# Nanobody mutations at the surface of a cold shock domain protein

The target is a cold shock domain-containing protein from Rhodococcus, or possibly one domain of it: MTSRGVVRLWHREDGWGVLECAETPGGCWVHFSEVEVPGFRALDPGQQVDFEWQRSSGLVEGLVFVASQVRPVSAD

The starting binder is a nanobody of 119 residues: EVQLVESGGGLVQPGGSLTLSCAASGFTVSGDATAWYRQAPGKKRELVAGINSRGSLFYMDSVKGRFTISRDNAKNSVYLQMNSLRAEDTAVYYCATLLRRGGLVRLVWGQGTLVTVSS

Co-folded model of the target and the binder:
């Protein structure tokens, strides 16, 4: 249902980044608008997240996987 | 055909105001996230403000309190109200929408509109 990944990189000035996850080989593109945090919608490299994804029929920044509903993993 | 067209740029004095428009055709802006970016000569493009499909807003720190992003679904447009303009706000302003259609996800960019803040 939900995949878990780690932020590979985040381009704060462009508002997007890439997630690493075994279920999305090559990387999963995430736009800041899909980041579900209060305040500034950005992530940091190394941050663990839960997310949904879809395979796009076209490339986004060279990637075929696109993330949605990206949430930082809470200590539980 | 999917298009975004920016308008409203121009020359304005410091402290002045401008309203930028981003008109969409071929898709509905209410269902997708839209953001304004700007690029000054010799600089990297930077994210200025955004509004997501749920209406949640984002602003870069240097424009908070001066710029307001809004969406008018009836006109299929997104606006950027820019007040208290400064010389450092001079740039070409672009709107971009994260379009999701069927199995395709892509960023759609407009052509840009120039804003010059100068005495």
């Amino acid at each position: 249902m939900t995949s878990r990944g780690v932020v590979r990189l985040w381009h704060r000035e462009d508002g997007w980044g890439v997630l690493e996850c075994a279920e999305t080989p090559g990387g999963c593109w995430v736009h800041f608008s899909e980041v579900e945090v209060p305040g500034f919608r950005a992530l940091d490299p190394g941050q663990q997240v839960d997310f949904e994804w879809q395979r796009s029929s076209g490339l986004v920044e060279g990637l075929v996987f696109v993330a949605s509903q990206v949430r930082p993993v809470s200590a539980d | 055909e999917v298009q975004l067209v920016e308008s409203g740029g121009g020359l304005v004095q410091p402290g002045g105001s401008l309203t930028l428009s981003c008109a969409a055709s071929g898709f509905t802006v209410s269902g997708d996230a839209t953001a304004w970016y700007r690029q000054a000569p010799g600089k990297k493009r930077e994210l200025v403000a955004g509004i997501n499909s749920r209406g949640s807003l984002f602003y870069m720190d240097s424009v908070k309190g001066r710029f307001t992003i809004s969406r008018d679904n009836a006109k299929n447009s997104v606006y950027l109200q820019m007040n208290s303009l400064r010389a450092e706000d001079t740039a070409v302003y672009y709107c971009a929408t994260l379009l999701r259609r069927g199995g395709l996800v892509r960023l759609v960019w407009g052509q840009g509109t120039l804003v010059t803040v100068s005495s």

The site combines the target's aromatic Trp29, His31, Phe32 and Phe40 with its charged Glu13, Asp14, Glu34 and Arg41, and extends to its Gln54, Ser56, Ser57 and Val66. The nanobody meets it with framework residues and all three binding loops, CDR1 to CDR3. Numbering is sequential along each chain and follows no antibody scheme. All structures and outcomes here are computed predictions, untested by experiment.

## CDR2 and the target's Arg41

Trial 1 puts tryptophan in place of Asn52 and lysine in place of Arg54. Asn52 rests against target Ser33, while Arg54 grazes target Ser33, Glu34 and Glu36. The variant ranks lower than the starting design, which remains the running best. No reliable binding arrangement emerges, possibly because tryptophan is too bulky here.

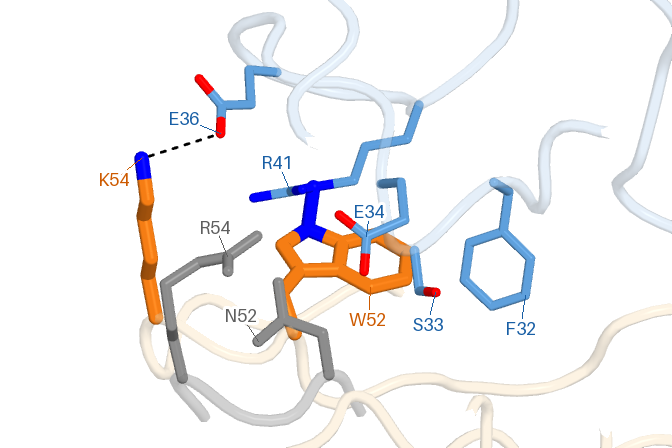
Tryptophan in place of Asn52 and lysine in place of Arg54 near target Ser33, Glu34 and Glu36, with old side chains gray, new ones orange and target residues blue. Throughout, dashed lines are the polar contacts of just the one model drawn; the text counts only contacts that most of the models share.

Trial 2 introduces aspartate in place of Asn52, glutamine in place of Phe58 and proline in place of Gly103. Asn52 touches target Ser33, Phe58 lies against target Phe32 and Phe40, and Gly103 hydrogen-bonds to target Ser57. This design ranks higher and becomes the running best.

Asp52 forms a salt bridge with target Arg41. Gln58 keeps both aromatic contacts, leans on that arginine and hydrogen-bonds to its backbone. Pro103 preserves the backbone pairing with target Ser57, and binder Gly102 gains a hydrogen bond to target Gln54. Engaging both the charge and the backbone of the arginine plausibly helps, though no mutation can be credited alone.

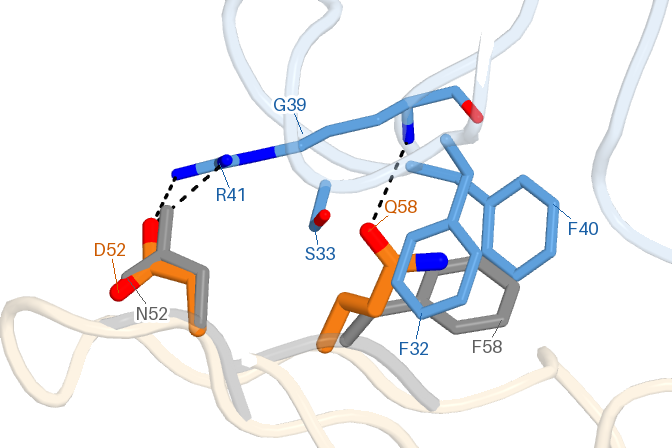
Glutamine in place of Phe58 and aspartate in place of Asn52, with target Phe32, Ser33, Phe40 and Arg41.

## CDR3 along the target's Ser57 and Trp29

Trial 3 tests methionine in place of Gly50, histidine in place of Arg100 and tyrosine in place of Pro103. Gly50 skims target Phe32, and Pro103 pairs with target Ser57. Arg100 forms a salt bridge with target Glu34 and hydrogen bonds with target Gln54 and Ala67. The variant ranks far lower than the running best and cannot be placed with confidence. Histidine, shorter and mostly uncharged, probably cannot maintain the salt bridge.

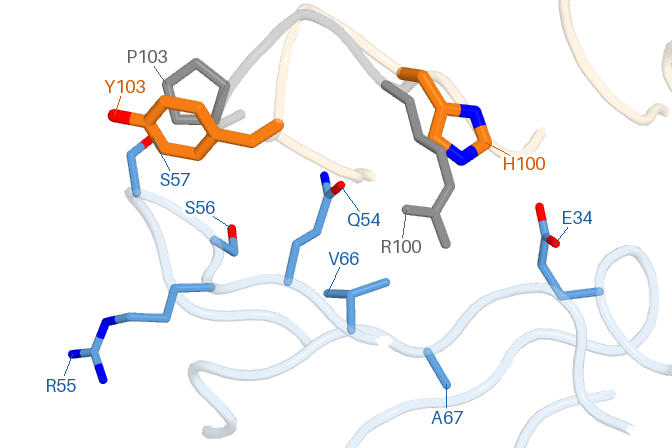
Tyrosine in place of Pro103 and histidine in place of Arg100, with target Glu34, Gln54 and Ser57.

Trial 4 again has histidine in place of Arg100 and tyrosine in place of Pro103, now with tryptophan in place of Asp52, the partner of target Arg41. It underperforms heavily in silico, without a dependable complex. The shared mutations may be responsible, although removing the aspartate's charge could also contribute.

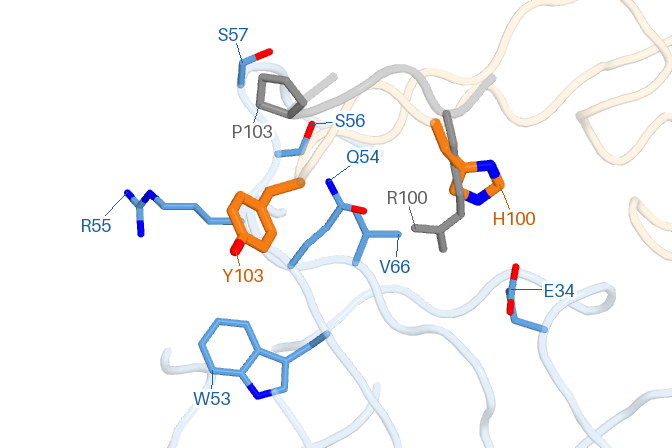
Histidine in place of Arg100 and tyrosine in place of Pro103, laid onto the earlier design's pose beside target Glu34, Gln54 and Ser57.

Trial 5 combines asparagine in place of Gln58, glycine in place of Pro103 and phenylalanine in place of Leu107. Gln58 spans target Phe32, Phe40 and Arg41, Pro103 meets target Ser57, and Leu107 touches target Trp29. The design ranks far lower, and its placement is uncertain. Asparagine may be too short to reach the backbone that glutamine bonds to.

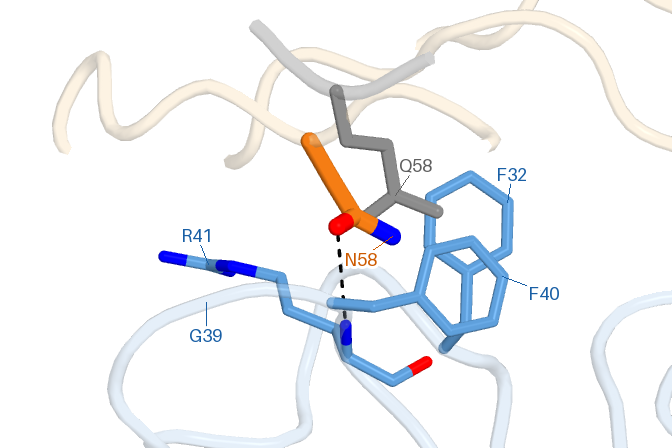
Asparagine in place of Gln58, with target Phe32, Phe40 and Arg41.

Trial 6 places asparagine in place of Ala33, tyrosine in place of Pro103 and methionine in place of Leu107. Ala33 brushes target His31 and Ser33, while the other two contact target Ser57 and Trp29 respectively. The result ranks far lower, with no settled pose. Every variant carrying Tyr103 has fared badly, which casts suspicion on it without isolating it.

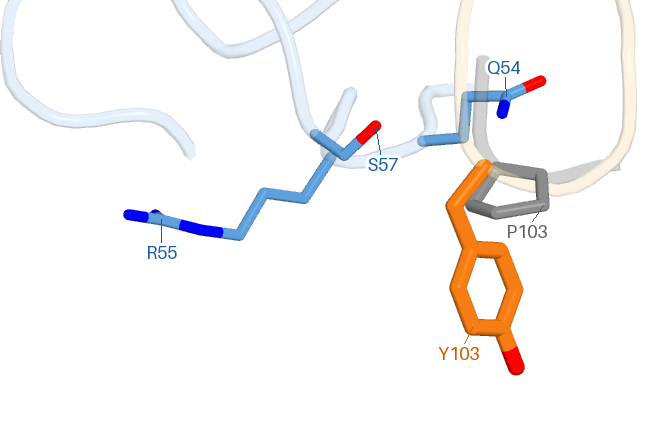
Tyrosine in place of Pro103, with target Gln54, Arg55 and Ser57.

Trial 7 has proline in place of Leu57, aspartate in place of Gly102 and glycine in place of Pro103. Leu57 has no consistent target contact, Gly102 bonds to target Gln54, and Pro103 to target Ser57. The variant ranks about level with the running best, which is retained. Asp102 loses the glycine's bond, but Gly103 keeps the backbone pairing, and binder Met60 gains contact with target Phe40. Proline therefore seems dispensable for that pairing.

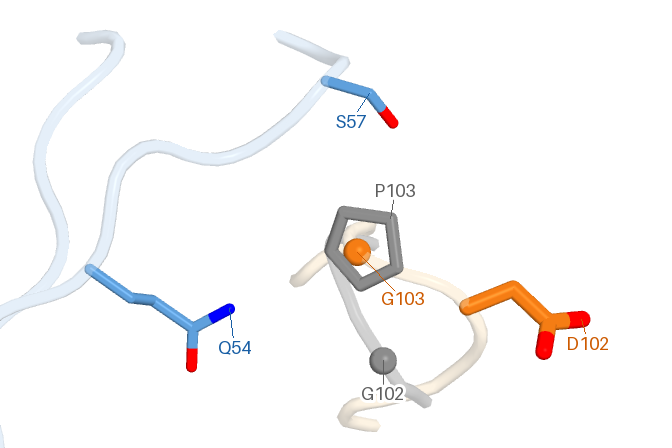
Glycine in place of Pro103 and aspartate in place of Gly102, with target Gln54 and Ser57.

Trial 8 uses serine in place of Thr34, which has no regular target partner, and glutamine in place of Leu107, which lies on target Trp29. The pair outperforms the running best in silico and is carried forward. Ser34 only grazes target Phe32, Gln107 only grazes target His31, and binder Val105 loses contact with target Gln54. These contacts do not explain the gain.

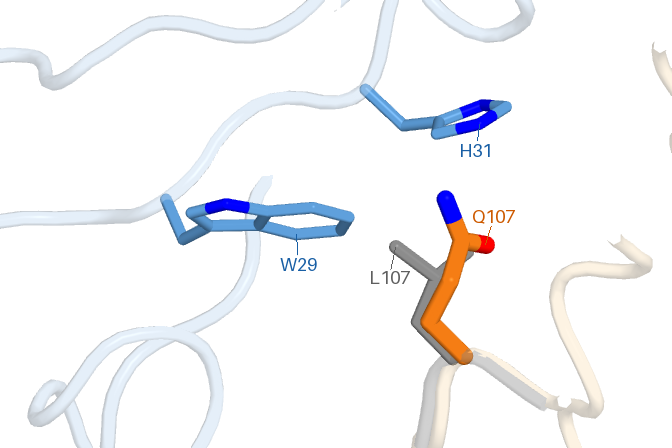
Glutamine in place of Leu107, with target Trp29 and His31.

## The aromatic patch and the target's Glu34

Trial 9 puts alanine in place of Gly50, at the edge of target Phe32, and lysine in place of Arg54, near the similarly charged target Arg41. The design ranks lower. Ala50 now presses against the phenylalanine, and Lys54 makes no lasting contact. Both changes look harmless or helpful, so the cause is unclear.

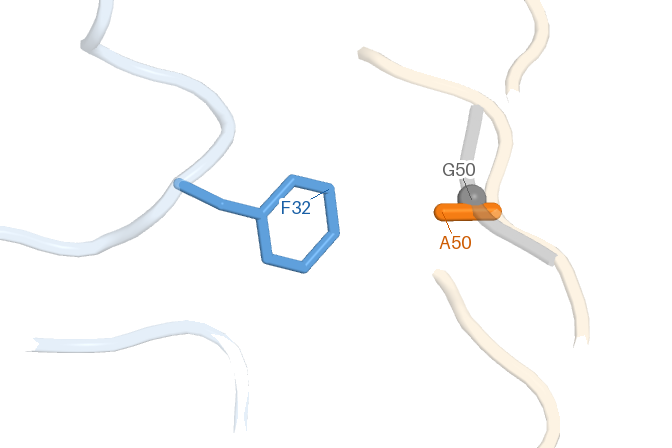
Alanine in place of Gly50, with target Phe32.

Trial 10 brings glycine in place of Ala33, glycine in place of binder Ser56 and glutamate in place of Leu98. Ala33 skims target His31 and Ser33, the binder serine hydrogen-bonds to target Arg41, and Leu98 covers target Trp29 and His31. The variant underperforms by a wide margin in silico and yields no trustworthy complex. Burying a carboxylate against the tryptophan is a likely cost.

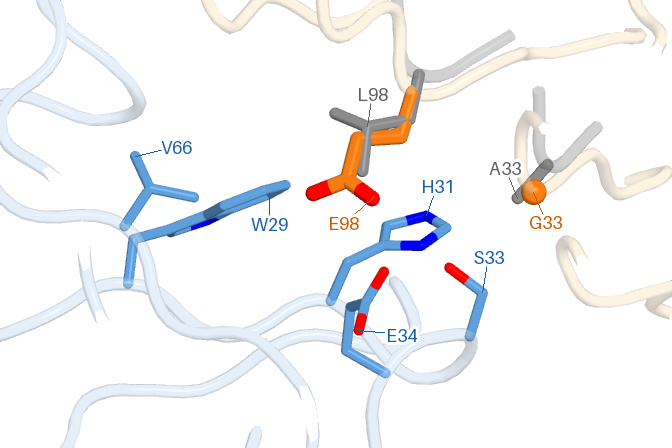
Glutamate in place of Leu98 and glycine in place of Ala33, with target Trp29, His31 and Ser33.

Trial 11 tests asparagine in place of Asp32, glutamate in place of binder Ser56 and lysine in place of Arg100. Asp32 has no stable contact, the serine bonds to target Arg41, and Arg100 at this stage bonds only to target Gln54. The design ranks higher and takes over as the running best.

Lys100 forms a salt bridge with target Glu34, and binder Asp52 gains contact with target Ser33. Glu56 only brushes target Arg41, while Asn32 remains unengaged. The restored salt bridge is a reasonable explanation, but the three mutations are not separated.

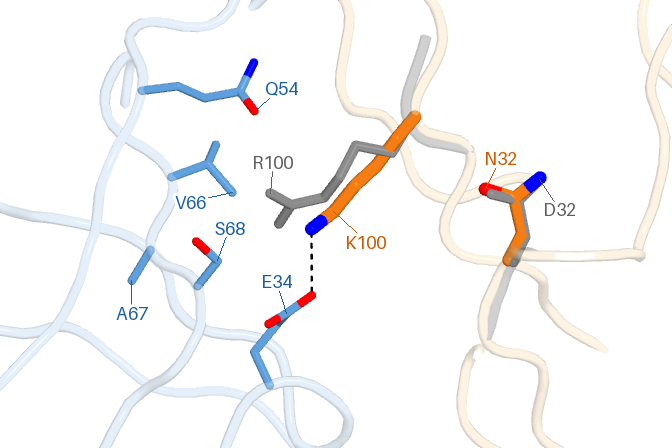
Lysine in place of Arg100 and asparagine in place of Asp32, with target Glu34, Gln54 and Val66.

## CDR3 against the target's Val66

Trial 12 introduces arginine in place of Glu56, valine in place of Tyr59 and leucine in place of Val105. The first two lightly touch target Arg41 and Phe40 respectively. Val105 sits against target Ser56 and Val66, with a backbone hydrogen bond to that serine. The variant ranks far lower. Leu105 keeps only the valine contact, and binder Pro103 loses its pairing with target Ser57. Arg56 contacts target Arg41 but brings like charges together. Both repulsion and a displaced CDR3 may contribute.

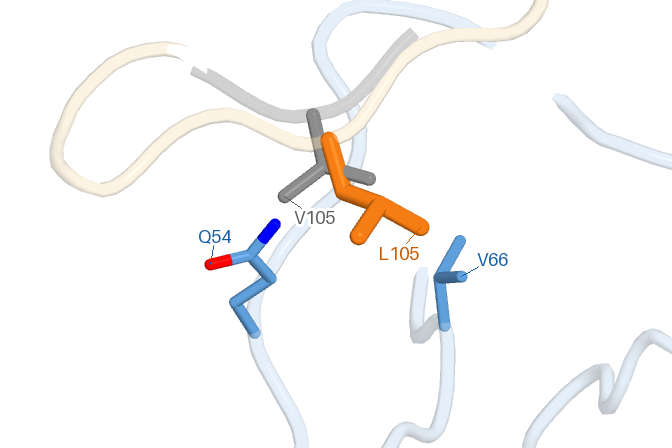
Leucine in place of Val105 near target Gln54 and Val66, with the old binder laid onto the new pose.

Trial 13 combines methionine in place of Gln58, histidine in place of Lys100 and glutamine in place of Val105. The old residues bond to target Arg41, Glu34 and Ser56 respectively. In silico, the design underperforms sharply. Met58 keeps its packing and Gln105 still touches target Val66, but all those bonds disappear. A new salt bridge from binder Glu56 to target Arg41 apparently cannot compensate.

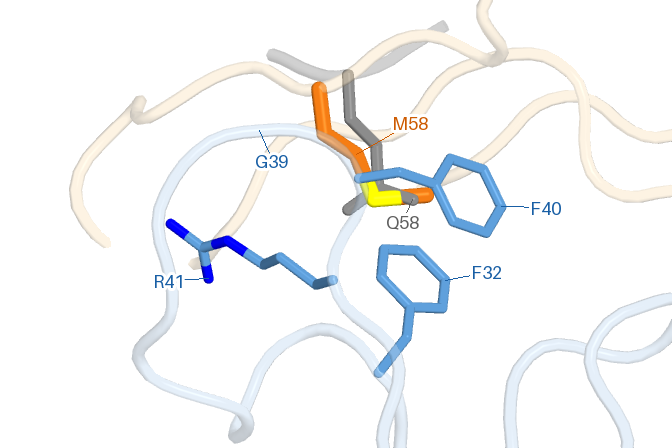
Methionine in place of Gln58, with target Phe32, Phe40 and Arg41.

Trial 14 has histidine in place of Gly102, now only glancing off target Gln54, and asparagine in place of Val105, which contacts target Ser56 and Val66. It ranks far lower, with no convincing placement. Larger and more polar replacements for Val105 have now all accompanied steep declines, suggesting that a compact hydrophobic residue fits best.

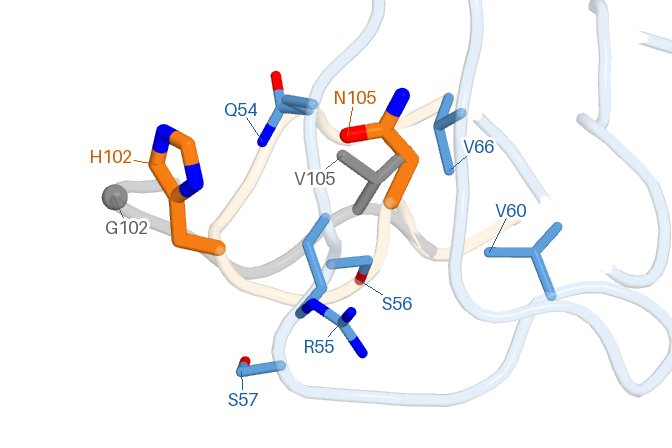
Asparagine in place of Val105 and histidine in place of Gly102, laid onto the earlier design's pose beside target Gln54, Ser56 and Val66.

## The aromatic patch and the rim of the site

Trial 15 uses glycine in place of Ala33, leucine in place of Ser34 and alanine in place of Gly50. Ala33 just reaches target His31 and Ser33, and the others just reach target Phe32. The variant ranks far lower. Ala50 meets the phenylalanine, Gly33 and Leu34 hold no steady contact, and binder Asp52 loses target Ser33. Changing these small residues may disturb how the loops sit.

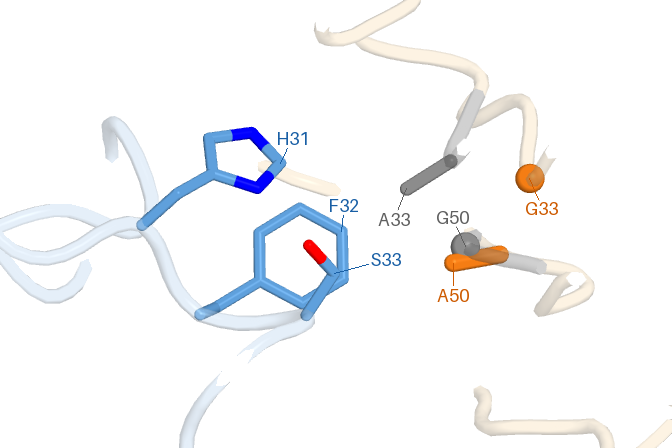
Alanine in place of Gly50 and glycine in place of Ala33, with target His31, Phe32 and Ser33.

Trial 16 puts lysine in place of Gln58, serine in place of Leu98 and asparagine in place of Leu104. Gln58 contacts target Phe32, Phe40 and Arg41, Leu98 covers target Trp29 and His31, and Leu104 skirts the target loop around Ser57. The design falls far lower in rank and lacks a reliable pose. Lysine could repel the arginine, and serine probably leaves the tryptophan poorly covered.

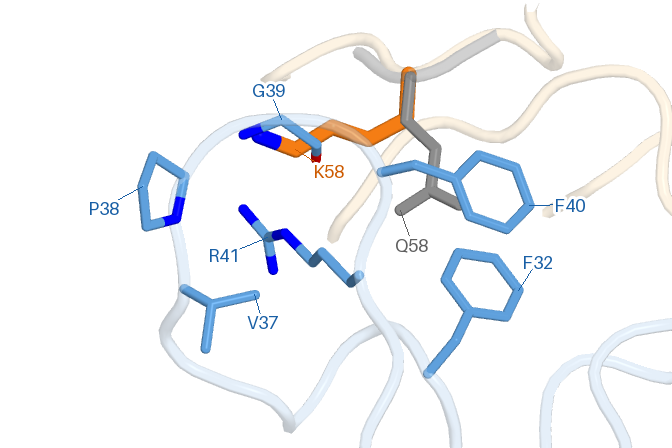
Lysine in place of Gln58, laid onto the earlier design's pose beside target Phe32, Phe40 and Arg41.

Trial 17 tests aspartate in place of Glu56, isoleucine in place of Gly102 and phenylalanine in place of Leu104. The old residues make marginal contact with target Arg41, Gln54 and the Ser57 loop respectively. The variant greatly underperforms in silico. Asp56 gains a salt bridge with target Arg41 and Phe104 settles on target Ser57, while Ile102 remains marginal. The added contacts leave the decline unexplained.

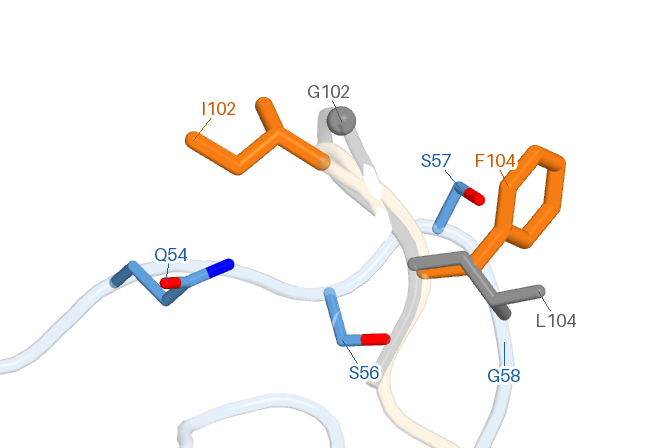
Phenylalanine in place of Leu104 and isoleucine in place of Gly102, with target Gln54, Ser56 and Ser57.

Trial 18 introduces tyrosine in place of both Leu98, which lies on target Trp29 and His31, and Lys100, which pairs with target Glu34. It ranks far lower. Tyr98 keeps both ring contacts and binder Gln107 gains a hydrogen bond to target His31, but Tyr100 offers the glutamate only a hydrogen bond, and binder Asp52 loses target Ser33. Lost charge pairing and extra bulk are plausible causes.

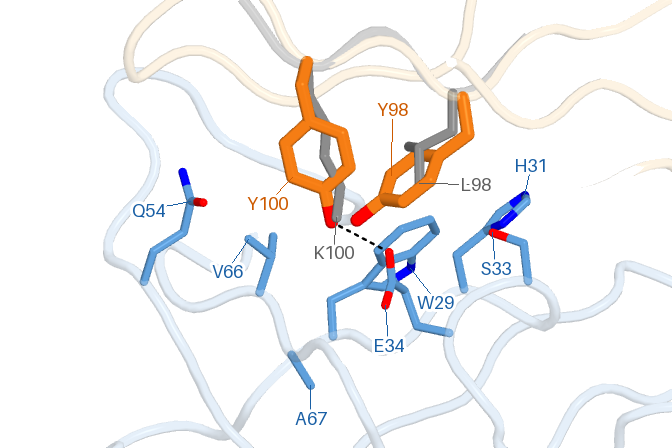
Tyrosine in place of both Leu98 and Lys100, with target Trp29, His31 and Glu34.

## The whole interface

The best design overall comes from trial 11: EVQLVESGGGLVQPGGSLTLSCAASGFTVSGNASAWYRQAPGKKRELVAGIDSRGELQYMDSVKGRFTISRDNAKNSVYLQMNSLRAEDTAVYYCATLLKRGPLVRQVWGQGTLVTVSS

It carries Asp52, Gln58 and Pro103 from trial 2, Ser34 and Gln107 from trial 8, and Asn32, Glu56 and Lys100 from trial 11. It ranks far higher than the start, and its interface is predicted with moderate confidence.

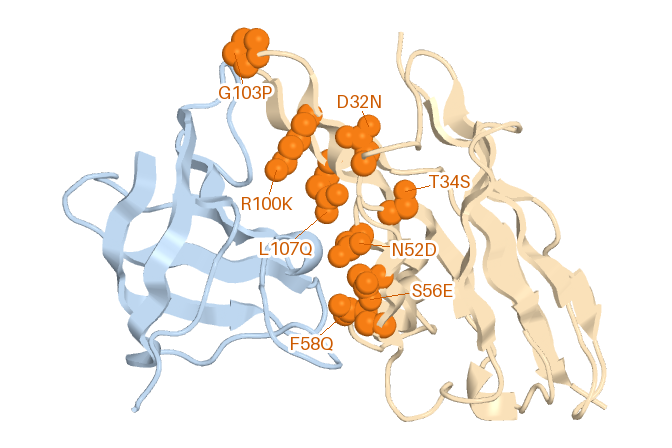
The final complex, with the target pale blue, the binder pale orange and side chains that differ from the start as orange spheres.

The predictions favor a binder that covers the target's aromatic rings and complements the charges beside them. In CDR2, this means an acidic residue at position 52 for target Arg41, and glutamine at 58 to bond with that residue's backbone while lying on target Phe32 and Phe40. In CDR3, it means a hydrophobic leucine at 98 for target Trp29 and His31, a long, positive side chain at 100 for target Glu34, proline or glycine at 103 to pair with target Ser57, and a compact valine at 105 for target Ser56 and Val66.

Binder Gln107 also rests on target Trp29 in the final model. The unmutated binder residues Ala35, Tyr37, Lys44, Arg45 and Leu47 complete the interface around target Glu13, Asp14, Phe32 and Phe40.

The predictions disfavor tryptophan at binder position 52, tyrosine at 103, a charged or small polar residue at 98, loss of the charge at 100, replacement of Gly50 or Val105, and added positive charge near target Arg41. Each of these preferences is inferred from mutations made in combination.